User: What surface does this minibinder cover on its target, a Nudix hydrolase domain-containing protein from unclassified Rhodobacter?

Target: MRLSALLQAIVRRPEFVQIGALCYRVGQHGPDVLLITTRGTGRWTIPKGWPIKGKDSAGTALQEAWEEAGIREGKCSAKSIGSYASSKEVYLSFKKHTRIYVYLVSVTRVKESFPESHERTLKWQHHKAAANMVDEPELRDFLFDLDKLI

Starting binder: MKLRISELDPDDPNFGKKIRELNLERDIEFDAVVLAILLKELKKNPDNPEIRREVIKVAKDLSEELKEFIKQIEEDAEEEEEQ

Co-folded model of the target and the binder:
């Protein structure tokens, strides 16, 4: 009884917080975005992670884009464009809830060899099609309306 | 009382430090409870390899989180002694 109540309180905790990088290039038919697969489950998402010591949020976004997606050079927005909620199953059946603050990254150069290249599948996709590939509703909205955000 | 995460400004220069501290505390609490639960399940099912793997995983994660937490407390104590 008391253990169950404690467990529910822990699993219903306030969200963890991360910084995400919405990486894009503008083509003839509007912006294309870079999606990556999650490690383990293989779901489509954007580069993201905890704030990095010694970097502001834009610096974190650029570093995650490099480490997870091979973005060698890009220009990051000065301010977050908003945030989205996500959840992840860990340790068999427990869920961690995260809020990801999103920064835009205009990509100028990519490399195929990058820190996580052996763990990630990458896909450049037209932004409206990319919106149909991700699970989180607020991320879908950012992707679908990307042409209005840039 | 702690502030809600939704009230934080990611563009604030202090955002990263506040969030790393908050996330670390939350990870420690979460992983400690998960470890306690999984140890009880392993006792009931001592030959279950999935439970054993997850116990090892969460224990390793918690160990690294505790090392970082101790480091943070030691750095804070040093700063206070200069006053």
């Amino acid at each position: 009884m008391r253990l169950s109540a404690l467990l529910q309180a822990i699993v219903r905790r306030p969200e963890f917080v991360q910084i995400g990088a919405l990486c894009y290039r503008v083509g003839q038919h509007g912006p294309d975005v870079l999606l990556i697969t999650t490690r383990g489950t293989g779901r489509w998402t954007i580069p993201k992670g905890w704030p990095i010591k010694g970097k502001d949020s834009a610096g974190t976004a650029l570093q995650e884009a490099w480490e997870e997606a091979g973005i060698r050079e890009g220009k990051c927005s000065a301010k977050s464009i908003g945030s989205y909620a996500s959840s992840k199953e860990v340790y068999l059946s427990f869920k961690k809830h995260t809020r990801i603050y999103v920064y835009l990254v205009s990509v100028t150069r990519v490399k195929e060899s990058f820190p996580e290249s052996h763990e990630r599948t990458l896909k450049w996709q037209h932004h409206k099609a990319a919106a149909n590939m991700v699970d989180e509703p607020e991320l879908r909205d950012f992707l679908f309306d990307l042409d209005k955000l840039i | 009382m702690k502030l809600r995460i939704s009230e934080l400004d990611p563009d604030d220069p202090n955002f990263g430090k506040k969030i790393r501290e908050l996330n670390l505390e939350r990870d420690i609490e979460f992983d400690a409870v998960v470890l306690a639960i999984l140890l009880k399940e392993l006792k009931k099912n001592p030959d279950n390899p999935e439970i054993r793997r997850e116990v090892i995983k969460v224990a390793k994660d918690l160990s690294e989180e505790l090392k970082e937490f101790i480091k943070q407390i030691e750095e804070d104590a040093e700063e206070e002694e200069e006053q």

Reply: It covers strands and loops, including a hydrophobic stretch at target Phe16, Val17 and Pro51 and an aromatic patch at Tyr91 and Phe94. The binder's first helix spans both, its opening loop reaches target Tyr101, and its second helix meets Tyr91. All structures and outcomes here are computed, not measured.

User: What does G16M do in the binder's first helix?

Reply: It gives a better predicted binder and becomes the best design so far. Gly16 only grazes target Pro51, whereas methionine packs against Ile19, Pro51, Asp56, Ser57 and Thr60. The long, flexible side chain probably fills empty space, outweighing the loss of the binder loop's backbone hydrogen bonds to target Ser57, Tyr101 and Tyr103.

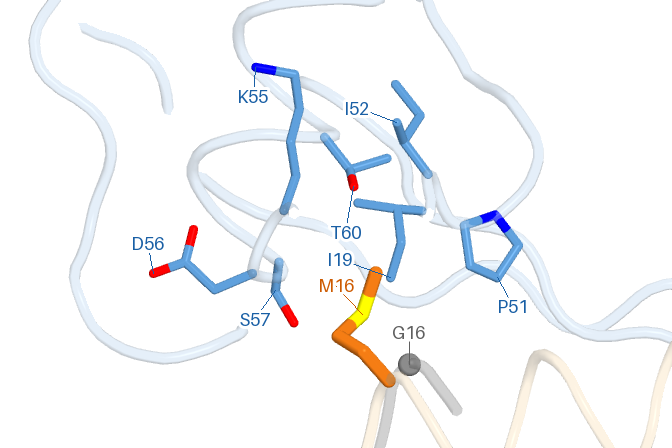
G16M is shown near target Ile19, Pro51, Asp56, Ser57 and Thr60, with the old residue gray, the new one orange and the target's residues blue. Throughout, dashed lines are the polar contacts of just the one model drawn; some don't hold up in repeat predictions, and the text doesn't count them.

User: What about adding I5V in the loop, with I19A and R26N in the first helix?

Reply: This candidate is a better predicted binder, and all three substitutions carry forward. Binder Val5 keeps isoleucine's contacts with target Glu15, Val17 and Arg99. Binder Ala19 still touches Val17 but gives up Pro51. Binder Asn26 preserves arginine's hydrogen bond to the Glu15 backbone and its packing on Phe16, while trading packing on Glu15 for Pro14. Smaller side chains may let the helix settle more comfortably, but none can take individual credit.

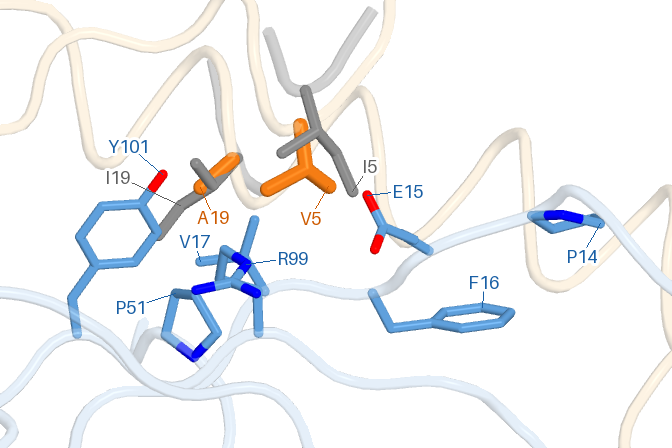
I5V and I19A are shown with target Glu15, Val17, Pro51 and Arg99.

User: How does P10F in the loop fare with M16D and L22N in the first helix?

Reply: The result is a poorer predicted binder than the best design so far. Binder Phe10 touches target Ser80 and Tyr101 as proline does, and binder Asn22 turns leucine's faint contact into a hydrogen bond to the Glu15 backbone. Binder Asp16 hydrogen-bonds to Ser57 but loses Ile19, Pro51 and Thr60. Replacing methionine's packing with a charge beside target Asp56 is a plausible cause, though the other substitutions may contribute.

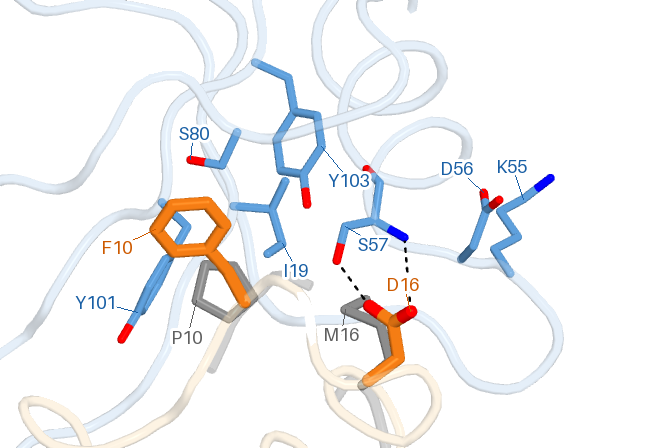
M16D and P10F are shown with target Ile19, Asp56, Ser57, Ser80 and Tyr101.

User: And D61Q in the second helix?

Reply: It is an equally good predicted binder, so Asp61 stays. Aspartate hydrogen-bonds to target Tyr91, while glutamine hardly reaches it, suggesting that this bond is dispensable.

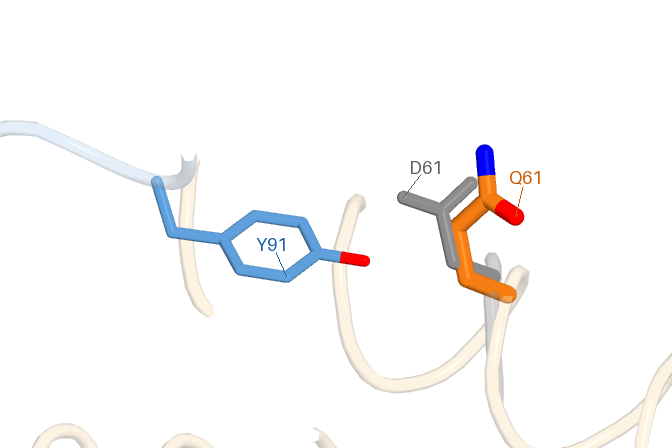
D61Q is shown beside target Tyr91.

User: What happens with S6E in the loop?

Reply: Predicted binding is essentially unchanged, and serine is kept. Binder Ser6 has no consistent target contact. Glutamate brings a like charge near target Glu15, apparently at little cost, perhaps because water screens it.

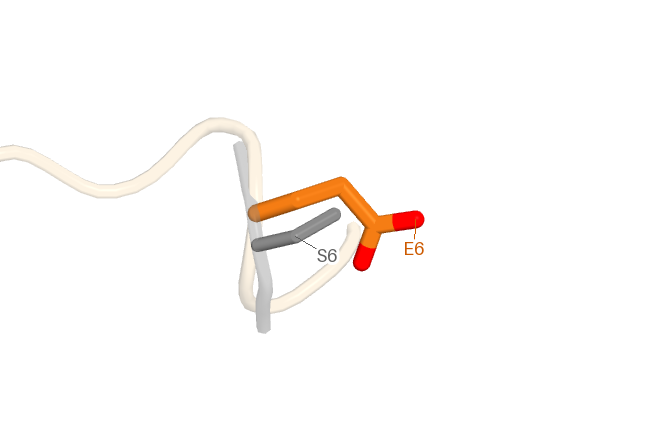
S6E is shown, with no target residue close enough to draw.

User: What about V5K in the loop, plus F15L and M16S in the first helix?

Reply: That makes a far poorer predicted binder, and it is set aside. In the best design so far, binder Val5 rests on target Val17 and its neighbors, Phe15 on Tyr101, and Met16 between Ile19 and Pro51. The candidate has no reliable placement on the target, so its contacts cannot be read. Losing these hydrophobic supports together may be responsible, but their effects cannot be separated.

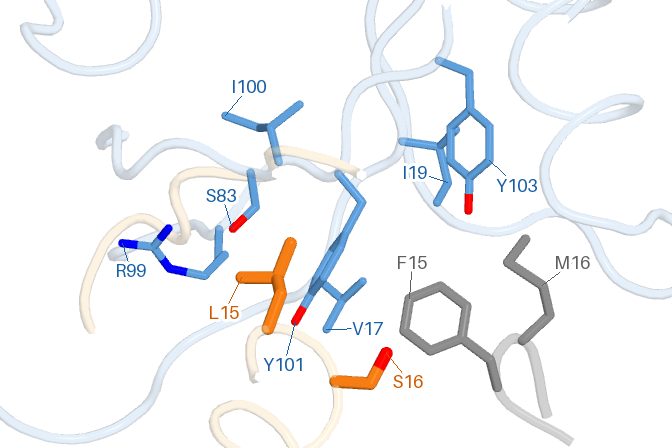
M16S and F15L are laid onto the earlier design's pose, near target Val17, Ile19 and Tyr101.

User: How does I37D fare, late in the first helix?

Reply: It is neither a better nor a poorer predicted binder, and isoleucine remains. Both side chains pack against target Phe94. Tolerance of a charge suggests that this spot is partly exposed to water.

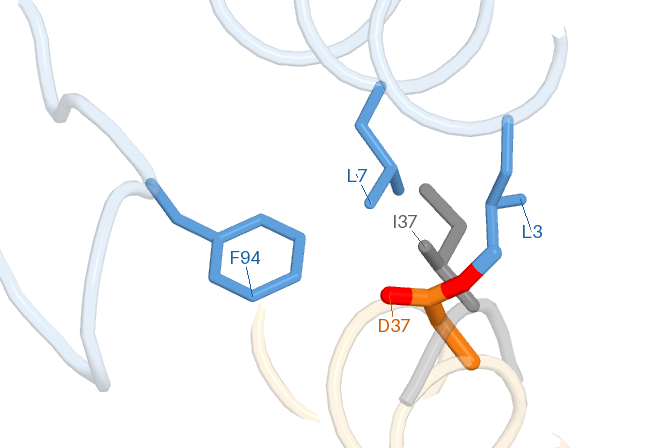
I37D is shown with target Leu3, Leu7 and Phe94.

User: And R20I, in the same helix?

Reply: The candidate is a comparable predicted binder and is not adopted. Isoleucine packs on target Pro51 and Lys53 just as arginine does, and binder Glu68 gains a salt bridge to Lys53. Neither removing the positive charge nor adding that bridge brings an evident net benefit.

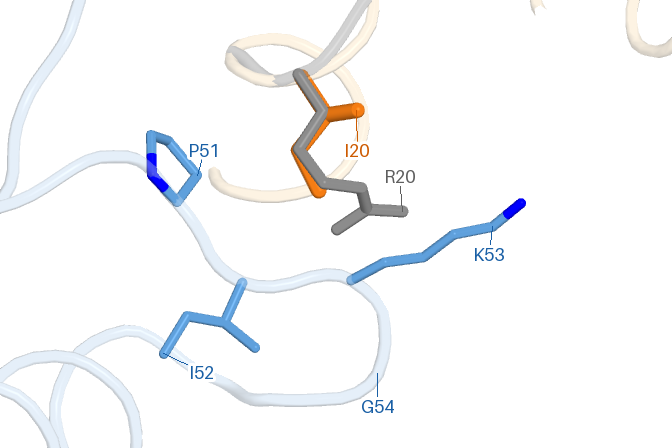
R20I is shown with target Pro51, Ile52 and Lys53.

User: What do N23L in the first helix and E54L and E75L in the second do?

Reply: Together they give a poorer predicted binder, so none is kept. Binder Asn23 packs on target Phe16 and Val17 and hydrogen-bonds to the Val17 backbone. Leucine packs on Phe16 and Trp50 but cannot make that bond. Binder Leu54 retains contact with target Tyr91 and Leu92, while Leu75 loses a marginal contact with Lys53. Binder Met16 also slips off target Thr60. Leaving a backbone group without its partner is a likely cost, though N23L is not tested alone.

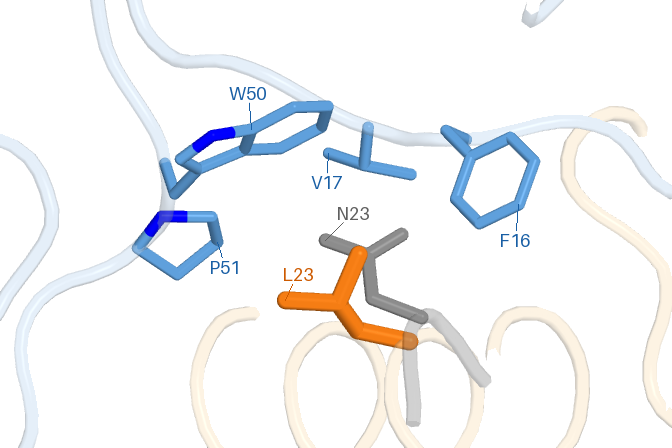
N23L is shown with target Phe16, Val17, Trp50 and Pro51.

User: What about R20I combined with I37N and E54Y, across both helices?

Reply: This is a similar predicted binder, leaving the best design so far in place. Binder Ile20 again keeps target Pro51 and Lys53, Asn37 shifts from Phe94 to Leu3, and Tyr54 covers Tyr91 and Leu92 as glutamate does. These positions seem permissive, although opposing effects could cancel.

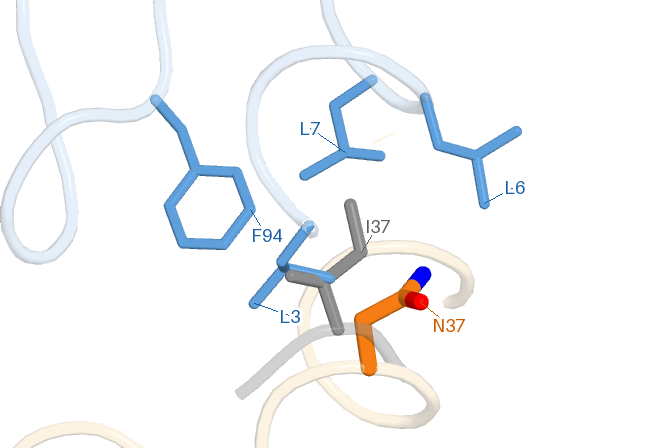
I37N is shown with target Leu3, Leu7 and Phe94.

User: What does D31L do in the first helix?

Reply: Predicted binding holds level, and aspartate stays. Binder Asp31 hydrogen-bonds to and packs on target Tyr91 and forms a salt bridge with Lys96. Leucine keeps only the packing, so those polar links may add little.

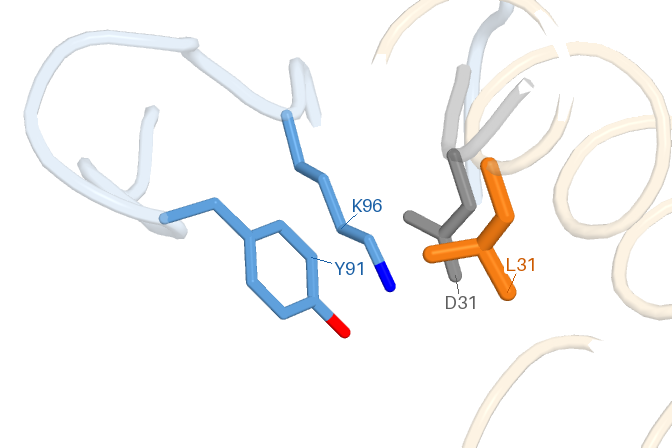
D31L is shown with target Tyr91 and Lys96.

User: And E54F in the second helix?

Reply: It yields an equivalent predicted binder and is not carried forward. Phenylalanine meets target Tyr91 and Leu92 just as glutamate does, so an aromatic ring seems to offer nothing extra.

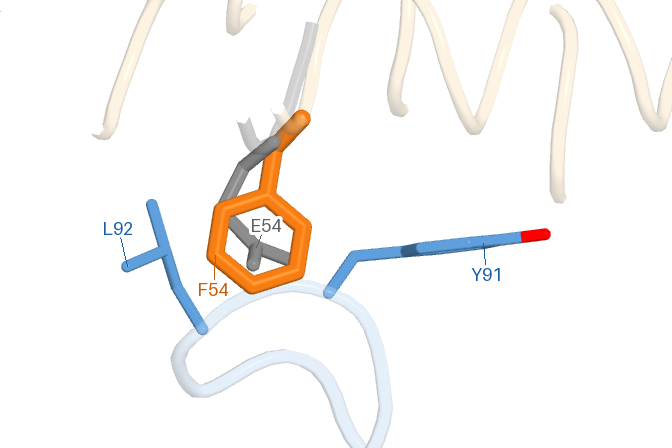
E54F is shown with target Tyr91 and Leu92.

User: What about reversing a charge in the first helix with R20E?

Reply: The prediction scarcely moves, so arginine remains. Glutamate keeps target Pro51 but loses the packing on Lys53, which again pairs with binder Glu68. Binder position 20 appears indifferent to charge.

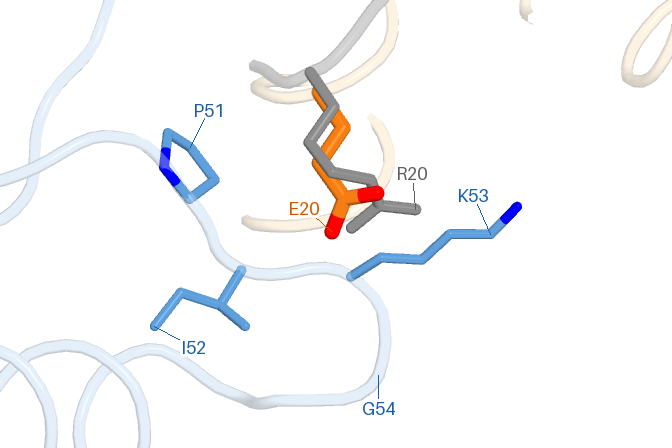
R20E is shown with target Pro51, Ile52 and Lys53.

User: What happens when V5I restores the loop's original residue?

Reply: It is about as good a predicted binder, and valine is retained. Both side chains pack on target Glu15, Val17 and Arg99. This suggests that the earlier gain comes from I19A, R26N or both.

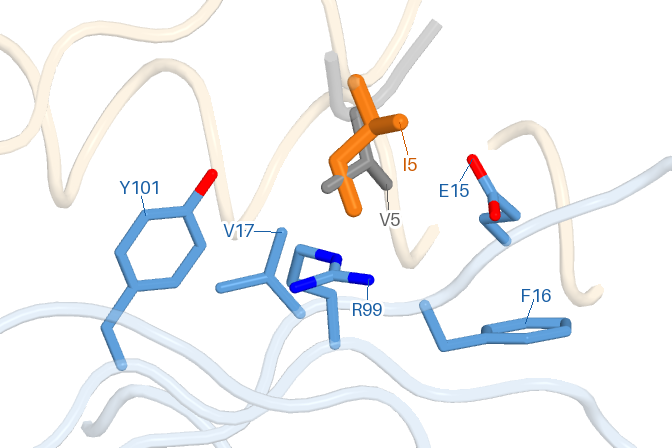
V5I is shown with target Glu15, Val17 and Arg99.

User: And L8I, also in the loop?

Reply: There is no real change in predicted binding, so leucine stays. Either residue only brushes target Val17 and Tyr101. Binder Phe15 picks up target Ile19, without evident benefit.

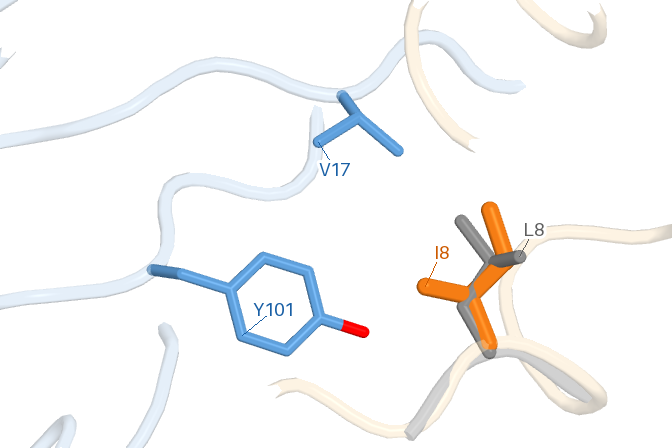
L8I is shown with target Val17 and Tyr101.

User: What does D31A do in the first helix?

Reply: The candidate is an equally good predicted binder and is not adopted. Alanine gives up aspartate's contacts with target Tyr91 and Lys96 and makes no steady ones of its own. As with leucine, this suggests that binder Asp31 contributes little.

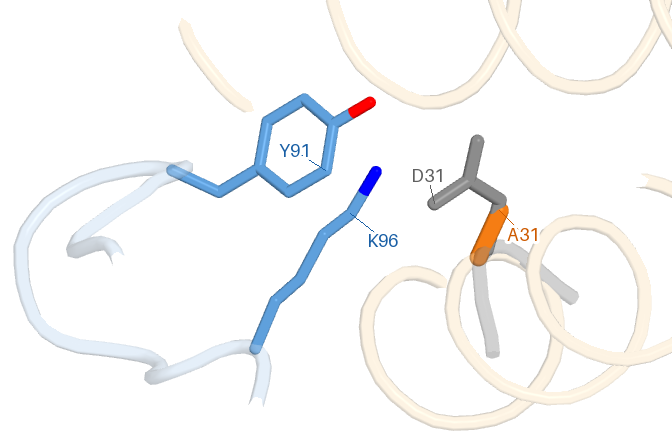
D31A is shown with target Tyr91 and Lys96.

User: Which design is best overall?

Reply: The one carrying I5V, G16M, I19A and R26N is a far better predicted binder than the start, with a confidently modelled interface.

Its sequence: MKLRVSELDPDDPNFMKKARELNLENDIEFDAVVLAILLKELKKNPDNPEIRREVIKVAKDLSEELKEFIKQIEEDAEEEEEQ

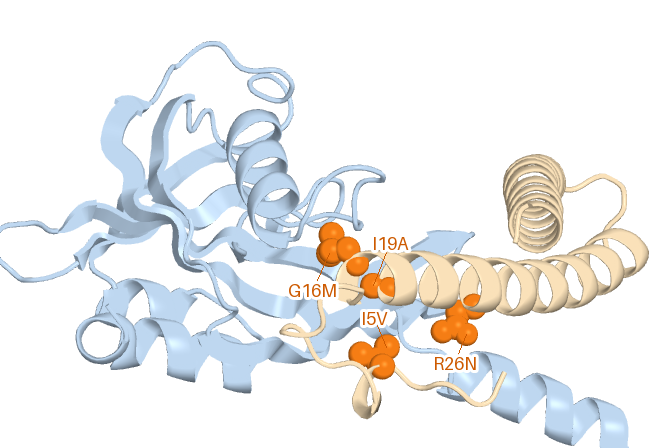
The whole final complex has the target in pale blue, the binder in pale orange and the side chains that differ from the start as orange spheres.

User: What does this target want from a binder?

Reply: The predictions most clearly favor a long hydrophobic side chain, methionine, at binder position 16, against target Ile19 and Pro51. They also favor Ala19 and Asn26, judged together, and accept valine or isoleucine at position 5. Binder Phe15 against target Tyr101 and Asn23 bonding to the Val17 backbone look worth keeping, though that evidence comes from combined substitutions.

Binder Phe30, Val34 and Leu38 cover the target's aromatic patch in the model, but are never varied. Binder positions 6, 8, 20, 31, 37, 54 and 61 tolerate the single substitutions tried, without gain. The predictions argue against short polar residues at position 16, against stripping positions 5, 15 and 16 of their packing together, and tentatively against trading Asn23's hydrogen bond for hydrophobic bulk.